The target is a type II toxin-antitoxin system RelE/ParE family toxin from Actinomycetes.

Target sequence: MSDAWTWHFNPDFDHVAAGLPLEVVSEVERLAEQLAVLGDTAAAAGRGSSHGDGLRTLDIFGGRGFFVYIAMDRMRMIFIVRVVWPH

Starting antibody Fv, with heavy (HC) and light (LC) chains each numbered sequentially: VH: QVQLVQSGAEVKKPGASVKVSCKASGYNLDGYGFNWVRQAPRQGLEWMGMILWKFGIARYAQKFKDRVTMTRDTSTSTVYMELSSLRSEDTAVYYCARRSVRPRALRYTDYWGQGTLVTVSS VL: DIVMTQTPLSLSVTPGQPASISCRSSESLLNDKGLTYLYWYLHKPGQPPQLLIYLVSNRFSGVPDRFSGSGSGTDFTLKISRVEAEDVGVYYCMQSLVVPYTFGGGTKVEIK

The two are predicted to dock like this:
């Protein structure tokens, strides 16, 4: 079994990222690749949710937006579940 | 001009620690990380771990996990590798090397520091 | 850990002649997005290692076109079409799919 980590929009690109500026999508994808490289340490890159549900948040463009991800250790997958760009 | 400049050679006794620095210049560090790779005398290259610049978070080879710490200092554009509980088998040249982390940039390691000889002898 | 096995351990090559180096991985180096994470490095005497080939077959900037890489899955080859004196050193294959990243044992290339 490969131990390689992958990243994905969940449920898919259209639900998470459709309609966003290309530069925003590109930045999310750039950071998602870094999270996959971090693998089992990826959760430490983001700040935690107050709900304790494993969701993590990373700022983009100095806090002008952010995205929410979860690192699924058993699956070796990073799921990008929400992007917030209020501009 | 990408440059990675490492600290100088060190001589250590068994049981001591060593901290090697690697100062980066000439590029935007946010899209990159640093591998640490060593080569013992008459041996091949051995990956020890990496640190991602943006997050300051490392991943280690299991072999070194209990003895190695990798850190960064954003104010000086410097990464560090500290190896503790040194043994004679840790005598090697230690390299820092820049790695790409862009999605299609392909995880390659392209620029290497000059190397730091660490000698562990009683 | 993915074991990388290189052959031969050494080559002695007449200048201008071709050289070929084999690298085999214990697991496929292909990821879920169709990329194969296999790299070739040259470690010349007195210098740090330098990247030659990334993702199986792509020459890094400044690498002469006499260097070529090929292969898929678990079997990979580095070829030097005409070996020159400056090509002397130890060649390593390396995988970056799975931590720990691993190198082959090296192939020493010498001019005879």
């Amino acid at each position: 079994m490969s131990d390689a980590w992958t990243w994905h929009f969940n449920p898919d690109f259209d639900h998470v990222a459709a309609g966003l500026p290309l530069e925003v999508v590109s930045e999310v994808e750039r950071l998602a690749e870094q999270l996959a490289v971090l693998g089992d340490t990826a959760a430490a890159a983001g700040r935690g949710s107050s709900h304790g549900d494993g969701l993590r948040t990373l700022d983009i463009f100095g806090g002008r937006g952010f995205f929410v991800y979860i690192a699924m250790d058993r699956m070796r997958m990073i799921f990008i579940v929400r992007v917030v760009w209020p501009h | 001009q990408v440059q990675l400049v490492q600290s100088g050679a060190e001589v250590k006794k068994p049981g001591a620690s060593v901290k090697v620095s690697c100062k980066a210049s000439g590029y935007n560090l946010d899209g990159y990380g640093f591998n640490w790779v060593r080569q013992a005398p008459r041996q091949g290259l051995e990956w020890m771990g990496m640190i991602l610049w943006k997050f300051g978070i490392a991943r280690y080879a299991q072999k070194f996990k209990d003895r190695v710490t990798m850190t960064r200092d954003t104010s000086t554009s410097t990464v560090y590798m500290e190896l503790s509980s040194l043994r004679s088998e840790d005598t090697a040249v230690y390299y820092c090397a820049r790695r790409s982390v862009r999605p299609r940039a392909l995880r390659y390691t392209d620029y290497w520091g000059q190397g730091t000889l660490v000698t562990v002898s009683s | 850990d993915i074991v990388m096995t290189q052959t031969p351990l050494s080559l002695s090559v007449t200048p201008g002649q071709p050289a070929s180096i084999s690298c085999r991985s214990s697991e496929s180096l292909l990821n879920d997005k169709g990329l194969t994470y296999l790299y070739w490095y040259l470690h010349k005497p007195g210098q740090p290692p330098q990247l030659l080939i990334y993702l199986v077959s792509n020459r890094f900037s400044g690498v002469p076109d006499r260097f070529s890489g090929s292969g898929s899955g678990t079997d990979f080859t580095l070829k030097i079409s005409r070996v020159e004196a400056e090509d002397v050193g130890v060649y390593y294959c390396m995988q970056s799919l799975v931590v720990p990243y691993t190198f082959g044992g090296g192939t020493k290339v010498e001019i005879k």

All structures and outcomes here are computed predictions, not measurements, and real binding may differ.

## Mutant 1

Problem: What does HC Arg59Tyr/Arg107Ser do to the starting design?

Solution: It ranks far worse, and no reliable pose emerges. HC Arg59 in CDR-H2 originally forms a salt bridge with target Asp40 and hydrogen-bonds to the backbone of Val37 and Leu38, while HC Arg107 in CDR-H3 pairs with target Glu33. Leaving both acids without these positive partners is the likely cost.

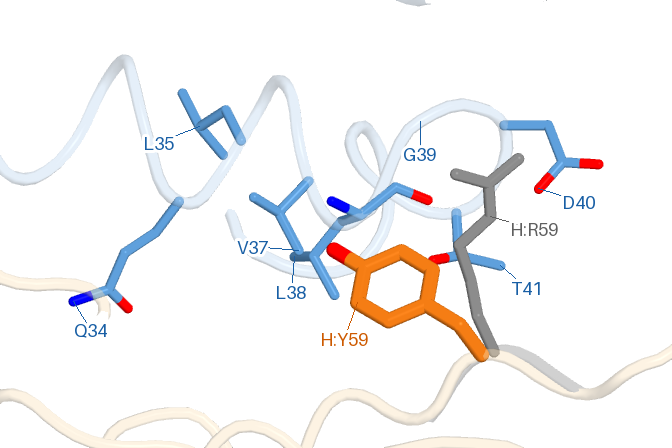
HC Arg59Tyr overlaid on the starting pose, with the old side chain gray, the new one orange, and target residues including Val37, Leu38 and Asp40 blue. Dashes in these pictures mark polar contacts in a single prediction; the text follows the consensus of the predictions, so the two can differ.

## Mutant 2

Problem: How does HC Lys54Arg/Arg102Gly compare with the start?

Solution: Predicted binding is improved, and this becomes the current lead. Like the lysine, HC Arg54 in CDR-H2 rests against target Leu31. Its longer, forked side chain also reaches target Glu27 for a salt bridge and the Asp59 backbone for a hydrogen bond, despite the nearby positive Arg30. HC position 102 only grazes the target before and after, but either mutation could contribute.

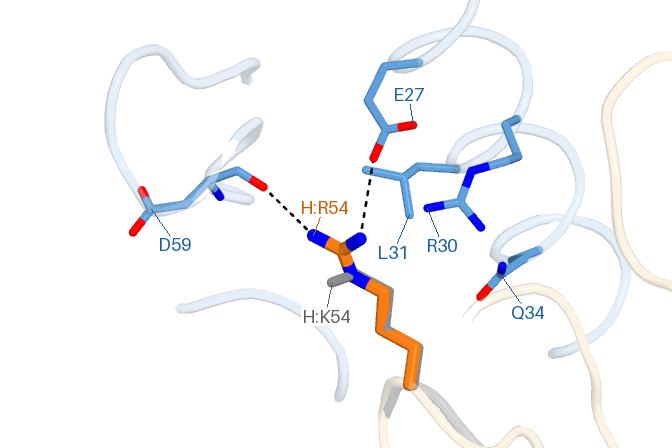
HC Lys54Arg among target Glu27, Arg30, Leu31 and Asp59.

## Mutant 3

Problem: What happens with HC Leu52Asn/Arg54Ile, both in CDR-H2?

Solution: The mutant ranks far worse and cannot be placed with confidence. In the current lead, HC Leu52 lies against Gln34, Val37 and Leu38 on a target helix. Polar asparagine probably suits this largely greasy patch poorly, and isoleucine cannot make the polar bonds of HC Arg54.

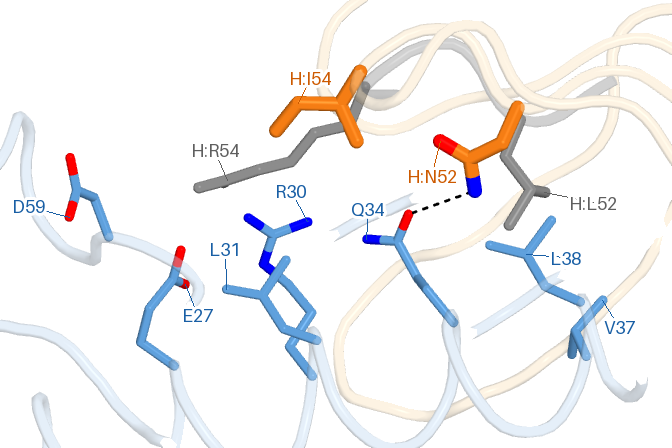
HC Leu52Asn/Arg54Ile with target Glu27, Leu31, Val37 and Leu38.

## Mutant 4

Problem: Where does HC Leu52Val/Arg54Ile rank?

Solution: It ranks worse than the current lead. HC Val52 keeps target Gln34 and Leu38 but misses Val37, and HC Ile54 retains only target Leu31. LC contacts with target Thr6 and Trp7 also go. Still, the drop is smaller than for mutant 3, which differs only at HC 52, suggesting that this position prefers a hydrophobic side chain.

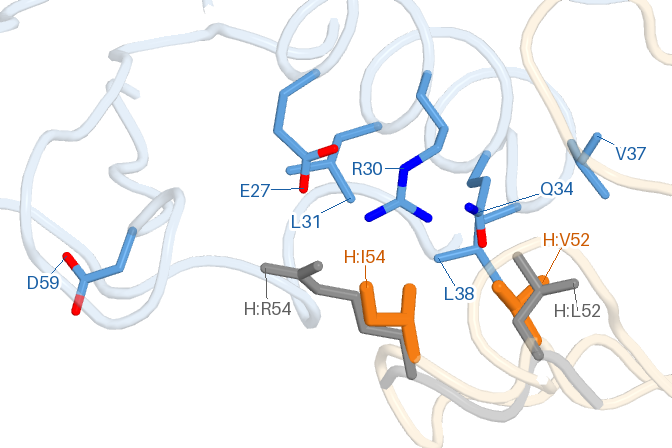
HC Leu52Val/Arg54Ile with target Leu31, Gln34, Val37 and Leu38.

## Mutant 5

Problem: What is the effect of HC Phe55Ser/Arg107Tyr?

Solution: Predicted binding is sharply reduced, with no dependable pose. The ring of HC Phe55 in CDR-H2 spans target Gln34, Leu38, Ala45 and Leu58, a surface serine is presumably too small to cover. Tyrosine also lacks the charge that pairs HC Arg107 with target Glu33. The two costs cannot be separated.

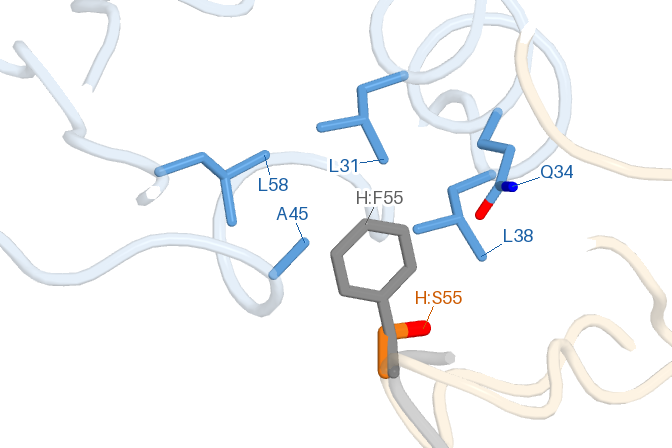
HC Phe55Ser overlaid on the current lead's pose, near target Leu38, Ala45 and Leu58.

## Mutant 6

Problem: How does HC Ile57Val fare together with LC Asp32Ser?

Solution: Predicted binding is essentially unchanged, so the current lead stays. HC Val57 in CDR-H2 keeps isoleucine's contacts with target Leu38, Ala44 and Ala45 and adds Thr41. In CDR-L1, LC Ser32 loosens the contact with target Thr6, and LC Lys33 lets go of target Trp7. These gains and losses may balance.

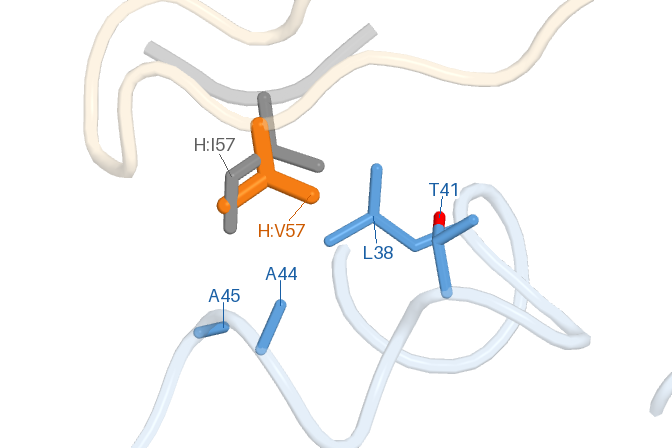
HC Ile57Val beside target Leu38, Thr41, Ala44 and Ala45.

## Mutant 7

Problem: What follows from HC Ala58Arg/Pro103Glu?

Solution: This pair ranks far worse, and the pose shifts. In the current lead, HC Ala58 brushes target Thr41 and HC Pro103 leans on target Arg30. Neither replacement holds a stable contact, and HC Met50 and Leu52 lose target Val37 and Leu38, respectively. Extra bulk in CDR-H2 or the loss of proline's rigidity in CDR-H3 could be responsible.

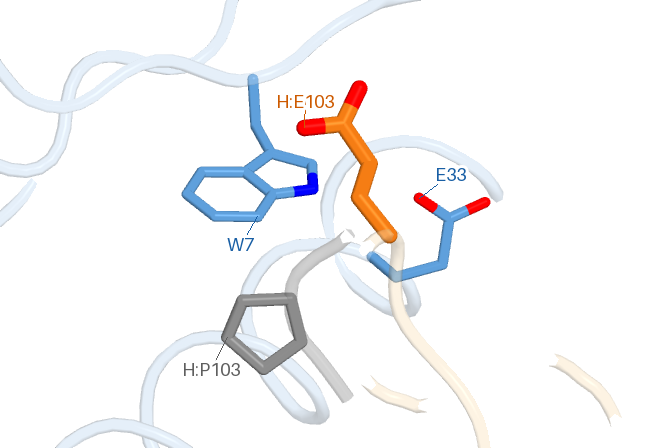
HC Pro103Glu, with the previous binder overlaid on the new pose and target Trp7 and Glu33 drawn.

## Mutant 8

Problem: What about two leucines, HC Asp30Leu/Ser100Leu?

Solution: The mutant ranks better and becomes the current lead. HC Asp30 in CDR-H1 only skims the target, whereas HC Leu30 hydrogen-bonds to target Gln34 through its own backbone. HC position 100 makes no lasting contact either way, but neighbouring HC Val101 gains target Glu33 and Val37. The benefit may therefore come indirectly, through loop shape.

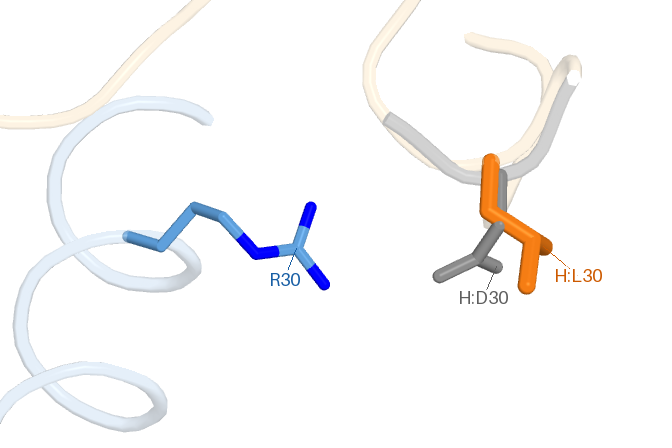
HC Asp30Leu beside target Arg30.

## Mutant 9

Problem: How do two acids, HC Gly31Glu/Arg54Asp, affect the design?

Solution: Predicted binding is greatly reduced. HC Glu31 now lies against target Arg30, and HC Asp54 trades its contact with target Leu31 for a salt bridge to that same arginine. Elsewhere, some contacts with target Glu33, Val37 and Leu38 disappear. The added negative charge may sit poorly near target Glu27; a new salt bridge is no guarantee of a gain.

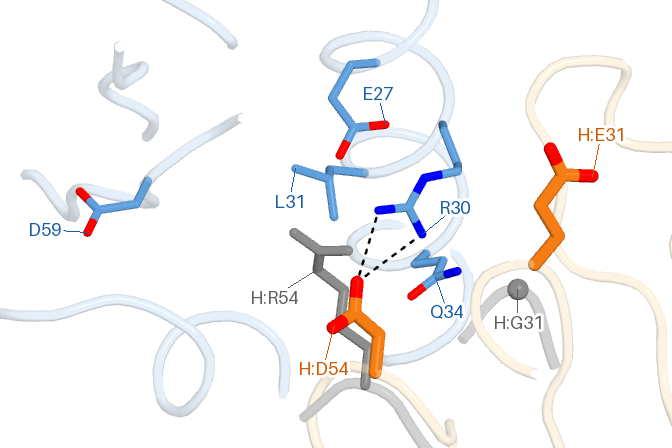
HC Gly31Glu/Arg54Asp with target Glu27, Arg30, Leu31 and Asp59.

## Mutant 10

Problem: What does HC Leu30Asp/Arg99Met do?

Solution: It ranks better and takes over as the current lead. The restored HC Asp30 keeps the backbone bond to target Gln34 and forms a salt bridge with Arg30, although negative Glu27 is close. In CDR-H3, HC Met99 touches target Val37 less than arginine does. The salt bridge plausibly helps, but neither mutation is tested alone.

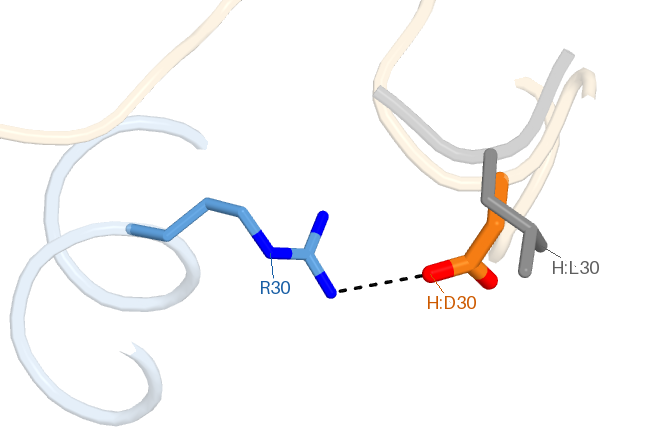
HC Leu30Asp beside target Arg30.

## Mutant 11

Problem: Where does HC Gly102Tyr with LC Val99Ile land?

Solution: It ranks worse. HC Tyr102 settles against target Arg30, which glycine hardly reaches, and LC Ile99 in CDR-L3 gains a glancing contact with target Val37. The added contacts do not explain the decline.

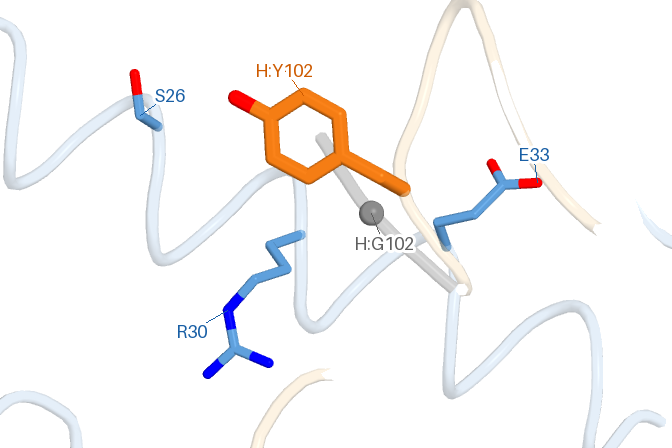
HC Gly102Tyr near target Ser26, Arg30 and Glu33.

## Mutant 12

Problem: What comes of combining HC Leu52Val and LC Asp32Ser?

Solution: The ranking is about the same, and neither is kept. HC Val52 again loses target Val37 while holding Gln34 and Leu38, and LC Ser32 only grazes target Thr6. New hydrogen bonds from the HC backbone to target Thr41 and Glu33 may compensate. Valine thus seems tolerable at HC 52 in this setting.

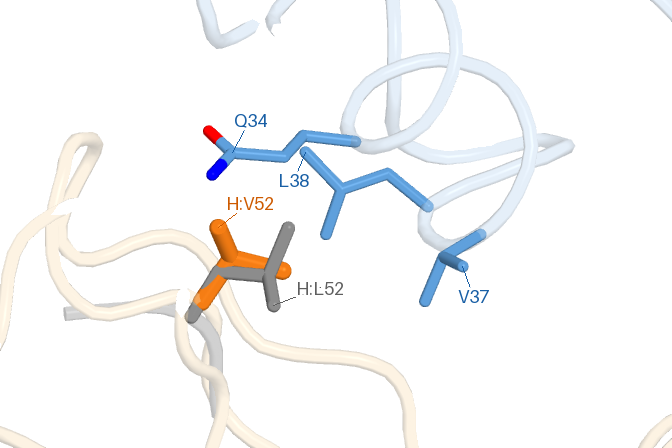
HC Leu52Val against target Gln34, Val37 and Leu38.

## Mutant 13

Problem: How does HC Arg107Pro with LC Leu97Ile perform?

Solution: Predicted binding is reduced. HC Pro107 gives up the salt bridge with target Glu33, and LC Ile97 has less contact with target Ala4 than leucine does. Every mutant lacking HC Arg107 ranks lower, which points to the salt bridge, though each carries a second mutation.

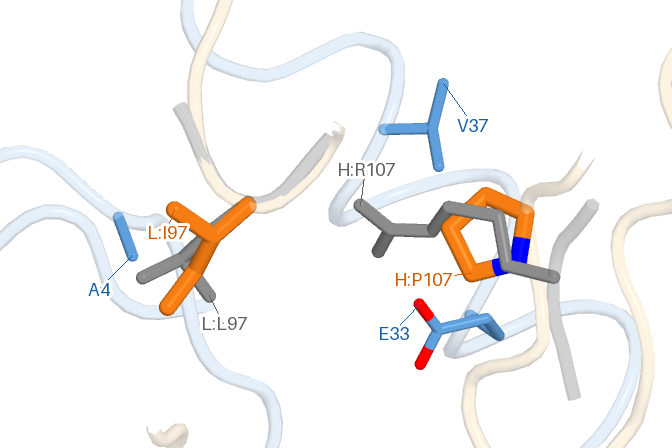
HC Arg107Pro and LC Leu97Ile with target Ala4, Glu33 and Val37.

## Mutant 14

Problem: What results from pairing HC Arg54Ile/Ile57Val?

Solution: Predicted binding is roughly unchanged, and the current lead stands. HC Ile54 loses the bond to the target Asp59 backbone and most contact with Leu31, but also removes a positive charge beside target Arg30. HC Val57 adds target Thr41, and HC Phe55 picks up target Leu31 and Leu35, perhaps making up the difference.

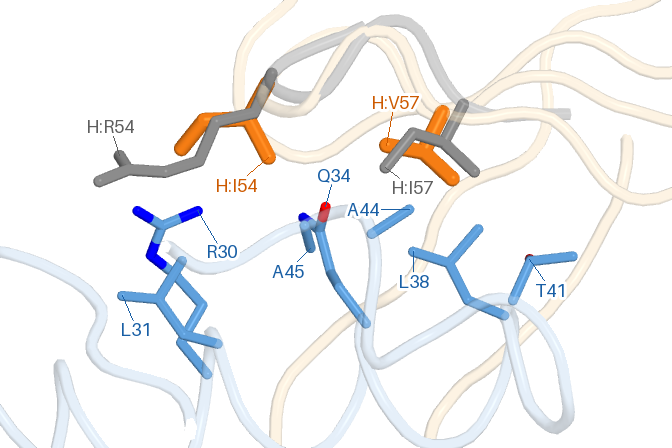
HC Arg54Ile/Ile57Val with target Arg30, Leu31, Leu38 and Thr41.

## Mutant 15

Problem: How does LC Leu97Phe/Val98Ala, in CDR-L3, compare?

Solution: It ranks about level and is not carried forward. LC Phe97 still meets target Ala4, while LC Ala98 keeps target Asp3 and Ala4 and adds Ser2. This terminal loop of the target appears to accept side chains of different sizes.

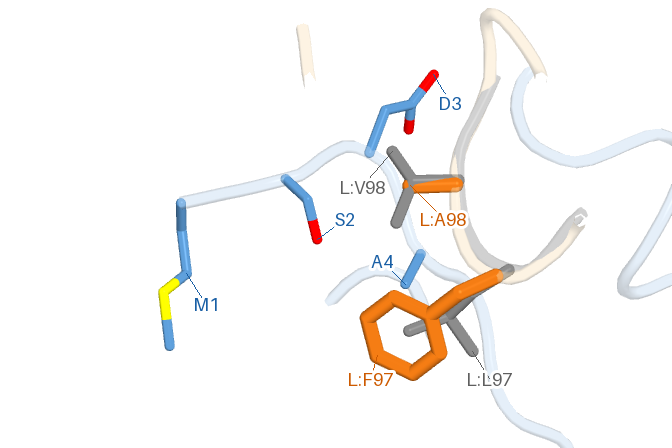
LC Leu97Phe/Val98Ala beside target Ser2, Asp3 and Ala4.

## What the target wants

Mutant 10 is the best design overall. It carries HC Lys54Arg/Arg99Met/Ser100Leu/Arg102Gly, ranks far better than the start and has a confidently predicted interface.

Final sequence: VH: QVQLVQSGAEVKKPGASVKVSCKASGYNLDGYGFNWVRQAPRQGLEWMGMILWRFGIARYAQKFKDRVTMTRDTSTSTVYMELSSLRSEDTAVYYCARMLVGPRALRYTDYWGQGTLVTVSS VL: DIVMTQTPLSLSVTPGQPASISCRSSESLLNDKGLTYLYWYLHKPGQPPQLLIYLVSNRFSGVPDRFSGSGSGTDFTLKISRVEAEDVGVYYCMQSLVVPYTFGGGTKVEIK

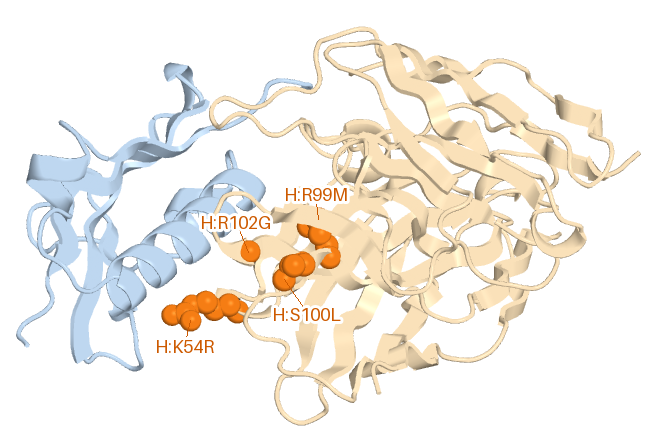
The final complex, with the target pale blue, the binder pale orange and side chains that differ from the start as orange spheres.

The predictions favor a hydrophobic CDR-H2 core, with HC Met50, Leu52, Phe55 and Ile57 covering the helical surface around target Val37, Leu38 and Ala45. Valine can serve at HC 57 and, in some settings, at HC 52. Around this core they favor matched charges: HC Arg59 for target Asp40, HC Arg107 for target Glu33, and possibly HC Asp30 for target Arg30. HC Arg54 is replaceable in at least one context, and LC 32, 97 and 98 tolerate the substitutions tried.

Since mutations come in pairs, the warnings are tentative. The predictions argue against small polar residues at HC 52 or 55, removing the arginines at HC 59 and 107, and placing acids at HC 31 and 54 together. They also favor keeping HC Ala58, Gly102 and Pro103 compact, since mutants with larger residues there rank worse.